The target is a histidine kinase from Komagataeibacter, or possibly one domain of it: MLSDNVNATPLPHHNRMIFMTSPARDSADTTDDRLRRHIHDIRGHLSPAMLRADSLALSRDERTRQAARDILAALDAATGELSAMRQLLAARKS

The starting binder is a nanobody: QVKLEESGGGLVQAGGSLRLSCAASGRTSSLRTIGWFRQTPGKERELVAAILVILDTTHYADSVKGRFTISRDNAKSTVYLQMNSLKPEDTAVYYCAATLRGSVEWYWGPGTQVTVSS

A model of the two together, with the target as the first chain:
């Protein structure tokens, strides 16, 4: 049963037919693309931090190596969460 | 817990190209970072290029950007360094190096000599 939207201004529902690409078929696809972009960007932000922390692990100073270990543990965990998010998004597309 | 072995070094004329390979074995599913350092006598090892494996990003030293490309073949656990437009200052021993998640230890290959002649 089709129902008209009576609460809108009398906007023609076909006023831009030339402009109408297919209506957004699936807002989840649009949202998923935004989430993939955020994952990509977070990976880009984490990359220099992870490389720097790996480099600190080369220090001869034990206190510096311990700080590197703590930072790398946090970065490894964060990276794992991003990978899990990416896999969930991939499963939605297959 | 990961073993690294380089190959592909040698002598090449300036302007030439060379491709280094690094075969990784052992706990390669746990790689955090794998890449290449280089060292000349009397200097500290310098990071040349790296892959951050889980983040799926690459890094290059400024001195090699646009000339060197790092890549990885997951099926063979092999990492490559394509070196183009080589300069005499690229002469060094090149080491494959890696870290694993859950550890701060660096694993090193034995190194391969690259010599770029004028």
């Amino acid at each position: 049963m089709l129902s008209d939207n009576v609460n809108a201004t009398p906007l023609p529902h076909h006023n831009r037919m030339i402009f109408m690409t297919s209506p957004a078929r699936d807002s989840a696809d649009t949202t998923d693309d935004r989430l993939r972009r955020h994952i990509h960007d977070i990976r880009g932000h984490l990359s220099p931090a992870m490389l720097r922390a790996d480099s600190l692990a080369l220090s001869r100073d034990e206190r510096t190596r311990q700080a590197a270990r703590d930072i790398l543990a946090a970065l490894d965990a964060a990276t794992g969460e991003l990978s899990a998010m990416r896999q969930l998004l991939a499963a939605r597309k297959s | 817990q990961v073993k690294l072995e380089e190959s592909g070094g040698g002598l090449v004329q300036a302007g030439g190209s060379l491709r280094l390979s690094c075969a990784a074995s052992g706990r390669t599913s746990s790689l955090r970072t794998i890449g290449w350092f280089r060292q000349t006598p009397g200097k500290e090892r310098e990071l040349v290029a790296a892959i951050l494996v889980i983040l799926d990003t690459t890094h290059y030293a400024d001195s090699v950007k646009g000339r060197f490309t790092i890549s990885r073949d997951n099926a063979k656990s092999t990492v490559y360094l394509q070196m183009n437009s080589l300069k005499p200052e690229d002469t060094a021993v090149y080491y494959c190096a890696a870290t694993l998640r859950g550890s701060v230890e660096w694993y090193w290959g034995p190194g391969t000599q690259v010599t770029v002649s004028s």

The site is mostly helical. One stretch of the target, from R43 to L58, presents the hydrophobic L46, M50 and L51 alongside the polar S47 and acidic D54; another contributes R69, L72, D76 and T79. The nanobody meets them with all three CDR loops and part of its framework. Its residues are numbered sequentially, not by an antibody scheme.

All structures and binding outcomes here are computed from modelled interfaces, not measured. Each trial edits the binder and is compared with the current lead, initially the starting design. Only improvements are carried forward.

The first trial pairs I54V in CDR2 with R101I in CDR3. The old I54 rests against target T79, and R101 against target D76. What the pair produces is tighter predicted binding, and it becomes the current lead. V54 keeps T79 and adds target M50, I101 still touches D76, and binder L52 gains target L51. The arginine had no salt bridge to lose, and the shorter residue 54 may let CDR2 settle closer, but the two contributions cannot be separated.

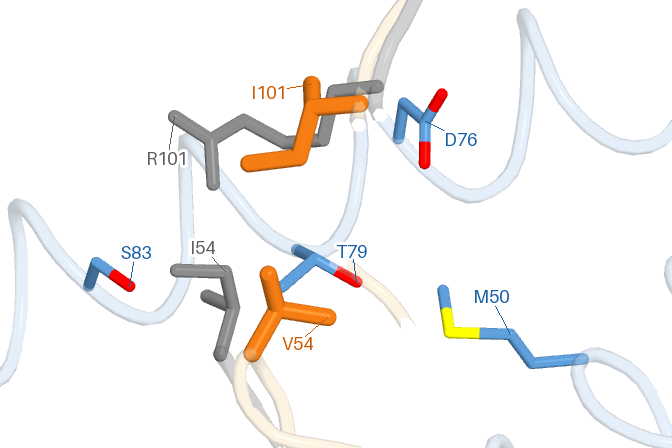
I54V and R101I near target M50, D76 and T79, with old side chains in gray, new ones in orange and target residues in blue. These views use one predicted model apiece and draw its polar contacts as dashes; only those that persist from model to model count as bonds in the text.

Next is R32F in CDR1. The arginine lies against target M50 and L72 and forms salt bridges with D54 and D76. With this edit, affinity will probably fall sharply. The model cannot place the variant reliably on the target. Phenylalanine offers hydrophobic surface but no charge, so it likely leaves two carboxylates without their partner.

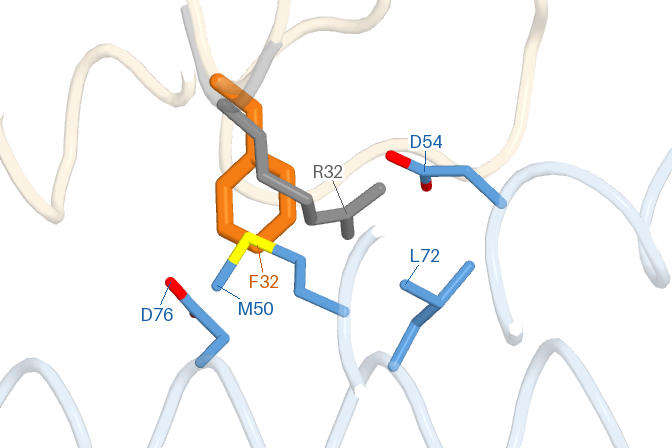
R32F with target M50, D54, L72 and D76.

D56S and I101L are tried together. Binder D56, in CDR2, has no consistent target contact at this stage, while I101 touches target D76. The variant's predicted affinity is about the same, so the current lead stays. S56 also makes no lasting contact, and L101 touches D76 as before. Exchanging one leucine isomer for another seems to matter little here.

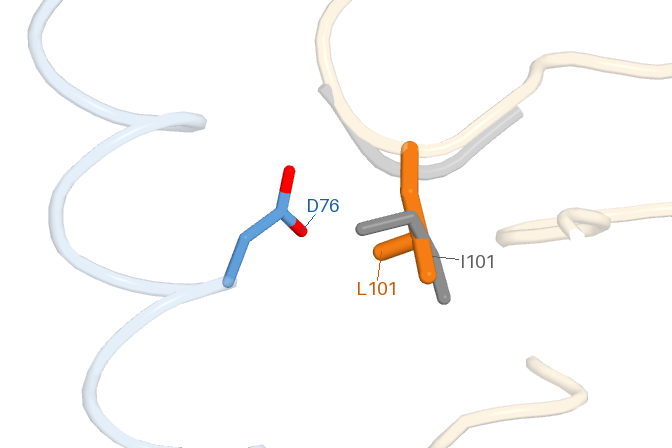
I101L beside target D76.

L55T changes a CDR2 leucine that nestles among target R43, L46, S47, M50 and T79. The result is much weaker predicted binding. T55 retains only R43, and the neighbouring V54 loses target M50. Threonine is probably too short and polar to fill the space between these five residues.

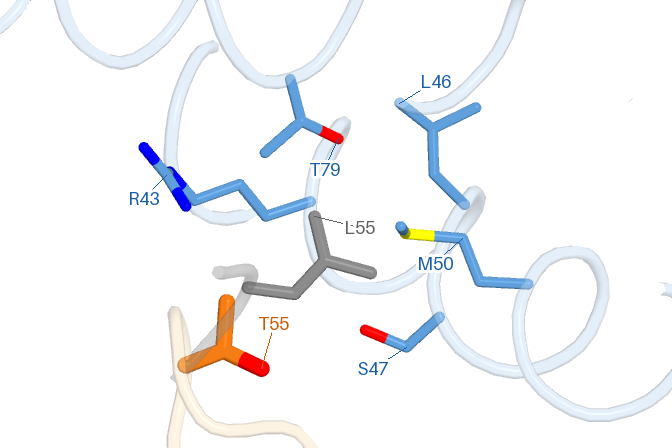
L55T among target R43, L46, S47, M50 and T79.

R32M and L55E replace both the arginine bridging target D54 and D76 and the leucine in that five-residue pocket. Affinity is expected to drop steeply. No dependable binding arrangement emerges. Methionine cannot form salt bridges, and glutamate brings charge toward the target's L46 and M50, so either could be responsible.

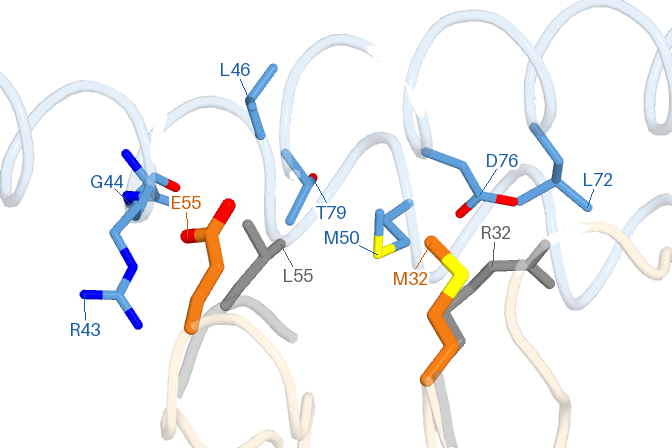
L55E and R32M, laid onto the earlier design's pose, near target R43, L46, M50, L72 and D76.

T99R alters a CDR3 threonine that touches target D54 and hydrogen-bonds to it. The variant's computed affinity is far lower, and its position on the target becomes uncertain. An arginine beside an aspartate looks attractive, but binder R32, T33 and W106 already surround D54. There is probably no room for a long side chain, or need for another positive charge.

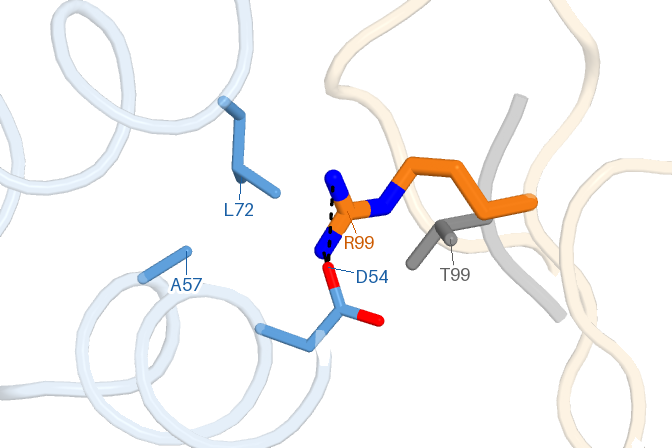
T99R with target D54, A57 and L72.

The next trial combines I101N and W106Y in CDR3. I101 touches target D76; W106 lies against target D54 and L58 and hydrogen-bonds to the D54 backbone. What these edits produce is weaker predicted binding. N101 only grazes D76, while Y106 preserves the tryptophan's contacts. Binder W108 gains target L58, and L52 loses target L51. The smaller side chains may cover less surface, though neither edit is tested alone.

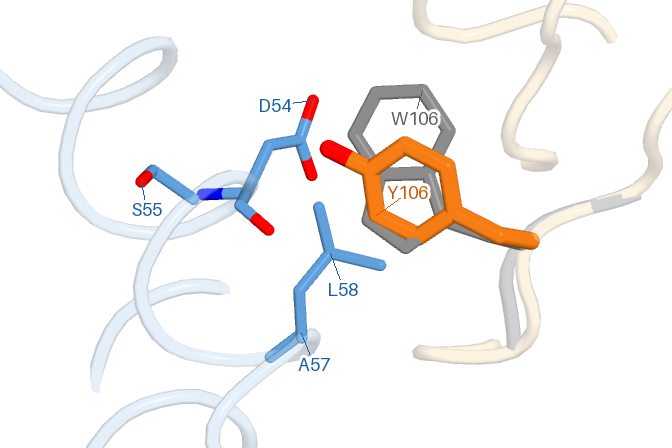
W106Y with target D54, S55, A57 and L58.

R32K and L55F keep the charge of the residue bridging target D54 and D76, and the hydrophobic character of the one beside target L46 and M50. With both, affinity will probably decrease greatly. K32 holds M50 and the D54 salt bridge but loses L72 and D76. F55 reaches all five of the leucine's partners, yet binder L52 and V54 lose M50, and V54 loses T79. New contacts, from the V54 backbone to target R43 and from W108 to target L58, evidently do not compensate. Lysine seems unable to span two acids as arginine's broad guanidinium does, and the ring may also displace its neighbours.

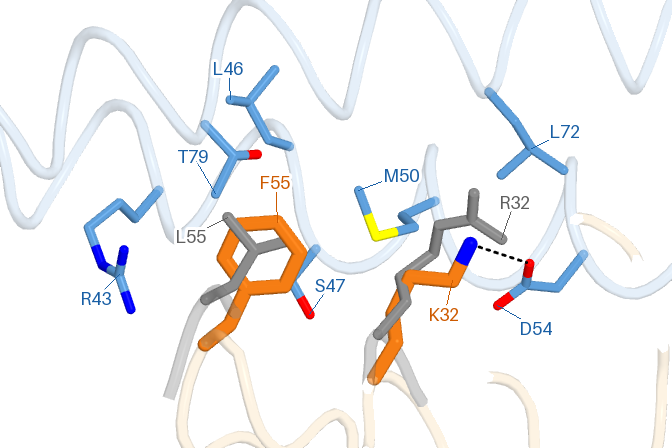
L55F and R32K with target R43, L46, M50, D54, L72 and T79.

T57G in CDR2 comes with V104S in CDR3. T57 touches and hydrogen-bonds to target S47, and V104 leans on target R69 and L72. The variant's predicted affinity increases, making it the current lead. G57 only brushes S47, and S104 keeps just R69. Elsewhere, binder A50 gains target L51, W108 gains target L58, and V54 trades its M50 contact for a backbone hydrogen bond to target R43. Trimming side chains may allow a better overall seating, although the last two gains also appeared in the previous variant and cannot alone explain the result.

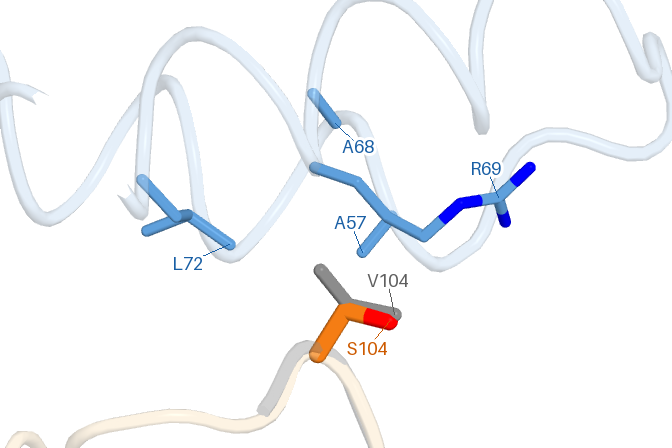
V104S with target A57, A68, R69 and L72.

R32Q is paired with A50R. R32 bridges the target's two aspartates, and A50, in CDR2, now touches target L51. The outcome is much weaker predicted binding, with no trustworthy model of the complex. Glutamine can hydrogen-bond but has no charge, while an arginine at 50 would likely crowd a hydrophobic contact. Their shares of the loss are unknown.

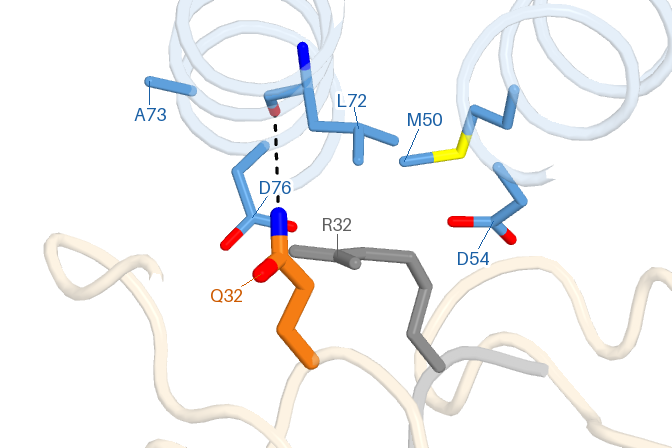
R32Q with target M50, D54, L72 and D76.

L55I and T99S are conservative edits to the pocket-filling leucine and to the threonine bonded to target D54. Under these edits, affinity is expected to fall a long way. I55 touches only target R43 and S47, giving up L46, M50 and T79. S99 keeps the hydrogen bond but loses the close packing, and binder A50 loses target L51. Shape probably matters here: isoleucine branches nearer the backbone than leucine, and serine lacks threonine's methyl group.

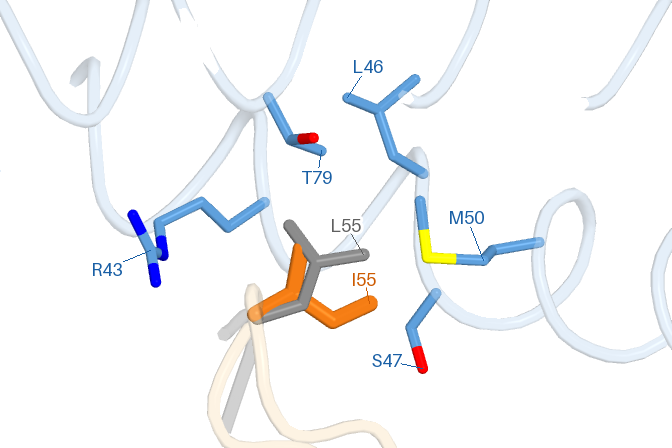
L55I among target R43, L46, S47, M50 and T79.

L52V shortens a CDR2 residue that currently touches target S47, M50 and L51. This variant's computed affinity rises, and it becomes the current lead. V52 keeps M50 and L51 and lets go of S47. Since the edit is made alone, the gain belongs to it. Valine plausibly fits the two hydrophobic partners without pressing on the polar serine.

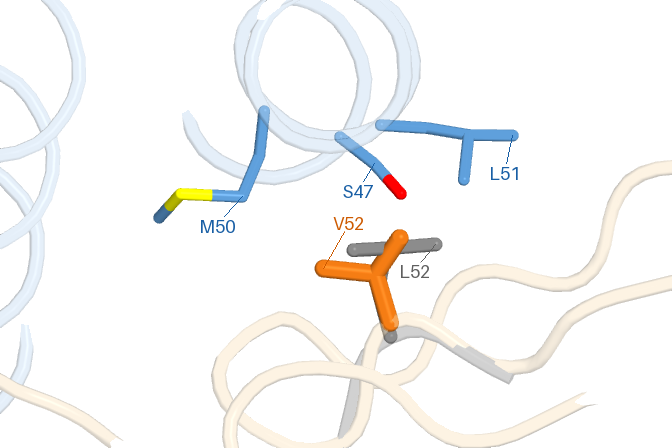
L52V with target S47, M50 and L51.

G57L and S103Y enlarge two small residues: G57 skims target S47, and S103, in CDR3, skims target L72. What they produce is far weaker predicted binding. L57 contacts target G44 and S47, Y103 finds no stable partner, and binder V52 loses target L51. The added bulk may lift CDR2 from its seat, though the tyrosine could contribute too.

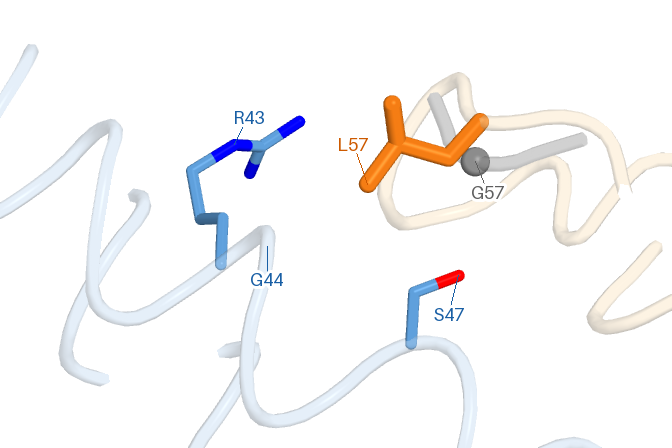
G57L with target R43, G44 and S47.

T33N changes a CDR1 threonine that hydrogen-bonds to target D54. With asparagine there, affinity will probably decrease. The hydrogen bond survives, but binder V52 exchanges target L51 for S47. The larger amide may nudge the nearby packing, so keeping a bond does not guarantee keeping the fit.

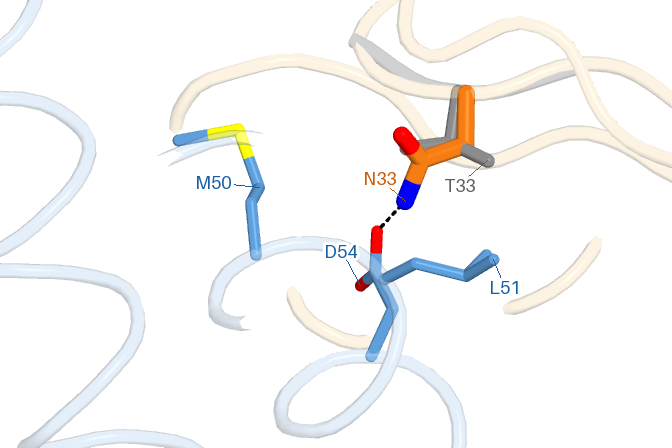
T33N with target M50, L51 and D54.

L55Y and D56P alter adjacent CDR2 residues. L55 fills its pocket, and D56 by now forms a salt bridge with target R43. The variant's predicted affinity decreases greatly. Y55 retains all five partners and adds a hydrogen bond to target T79, while P56 touches R43 without the salt bridge. The lost charge pair, proline's constraint on the loop and tyrosine's bulk are all plausible causes.

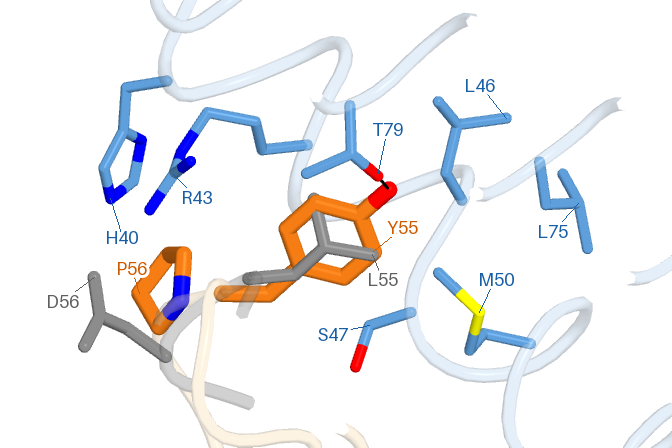
L55Y and D56P with target R43, L46, S47, M50 and T79.

S104G removes a CDR3 side chain that rests against target R69. Predicted binding is essentially unaltered, and the current lead is retained. G104 makes only glancing contact with target A57, R69 and L72, suggesting that the serine side chain contributes little.

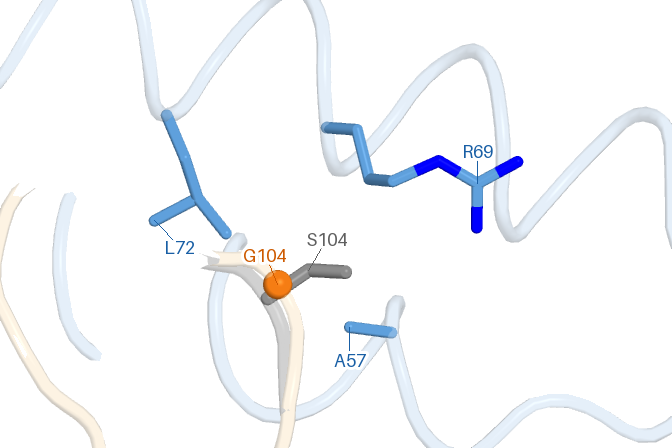
S104G with target A57, R69 and L72.

R32T and V54T put threonine in place of the arginine bridging both aspartates and of the valine that touches target T79 and bonds through its backbone to R43. Affinity is expected to decline steeply. T32 touches only target M50, and T54 keeps the backbone bond but loses T79. Binder T99 also loses target D54, and V52 loses L51. The missing salt bridges are a likely cause, although V54T may add to the damage.

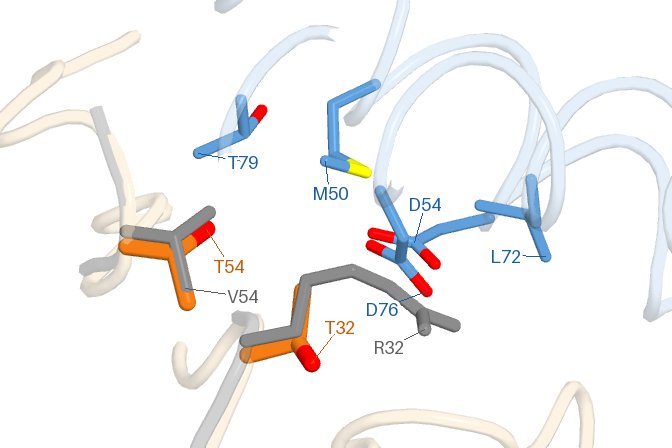
R32T and V54T with target M50, D54, L72, D76 and T79.

R32M and W106E replace two partners of target D54: the salt-bridging arginine and the tryptophan that also covers target L58. The variant's computed affinity is far lower, and no convincing complex is found. The pair removes a positive charge and adds a negative one near an aspartate, which probably creates repulsion while sacrificing aromatic packing.

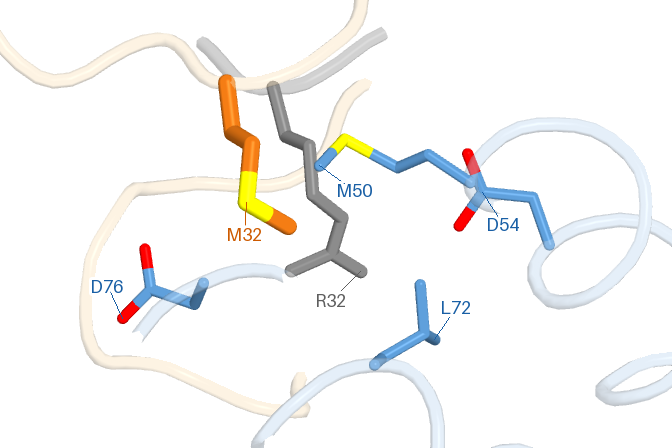
R32M with target M50, D54, L72 and D76.

The best design overall carries L52V, I54V, T57G, R101I and V104S. It is predicted to bind far better than the start, and its interface is modelled with confidence: QVKLEESGGGLVQAGGSLRLSCAASGRTSSLRTIGWFRQTPGKERELVAAIVVVLDGTHYADSVKGRFTISRDNAKSTVYLQMNSLKPEDTAVYYCAATLIGSSEWYWGPGTQVTVSS

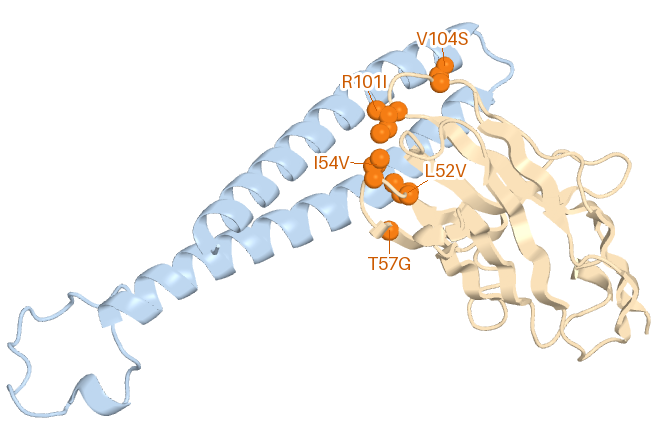
The final complex, with the target in pale blue, the binder in pale orange and side chains that differ from the start as orange spheres.

For this target, the predictions favor arginine at binder position 32, spanning target D54 and D76 while lying against M50 and L72. Every variant lacking it fares much worse, though only phenylalanine is tested alone. They also favor leucine at 55, in the pocket formed by target R43, L46, S47, M50 and T79. Threonine there is strongly disfavored, and isoleucine, glutamate and aromatic rings appear only in poorly faring pairs.

Around target D54, the preferred arrangement is compact threonines at 33 and 99, with tryptophan at 106 bonding to the backbone. Hydrophobic binder residues cover the target's two exposed leucines: L47, A50 and V52 meet L51, while F37, W106 and W108 meet L58. The final model also has hydrogen bonds from binder H59 to target S47 and from the G102 backbone to target D76, and salt bridges from D56 to target R43 and from E44 to target R60.

Elsewhere the predictions lean toward small side chains: valine at 52 and, on the evidence of paired edits, valine at 54, glycine at 57 and serine at 104, where glycine does about as well. Position 101 appears to accept isoleucine or leucine. They argue against stripping positive charge from 32, enlarging the residues around target D54, and adding bulk that disturbs CDR2's packing against target M50 and L51.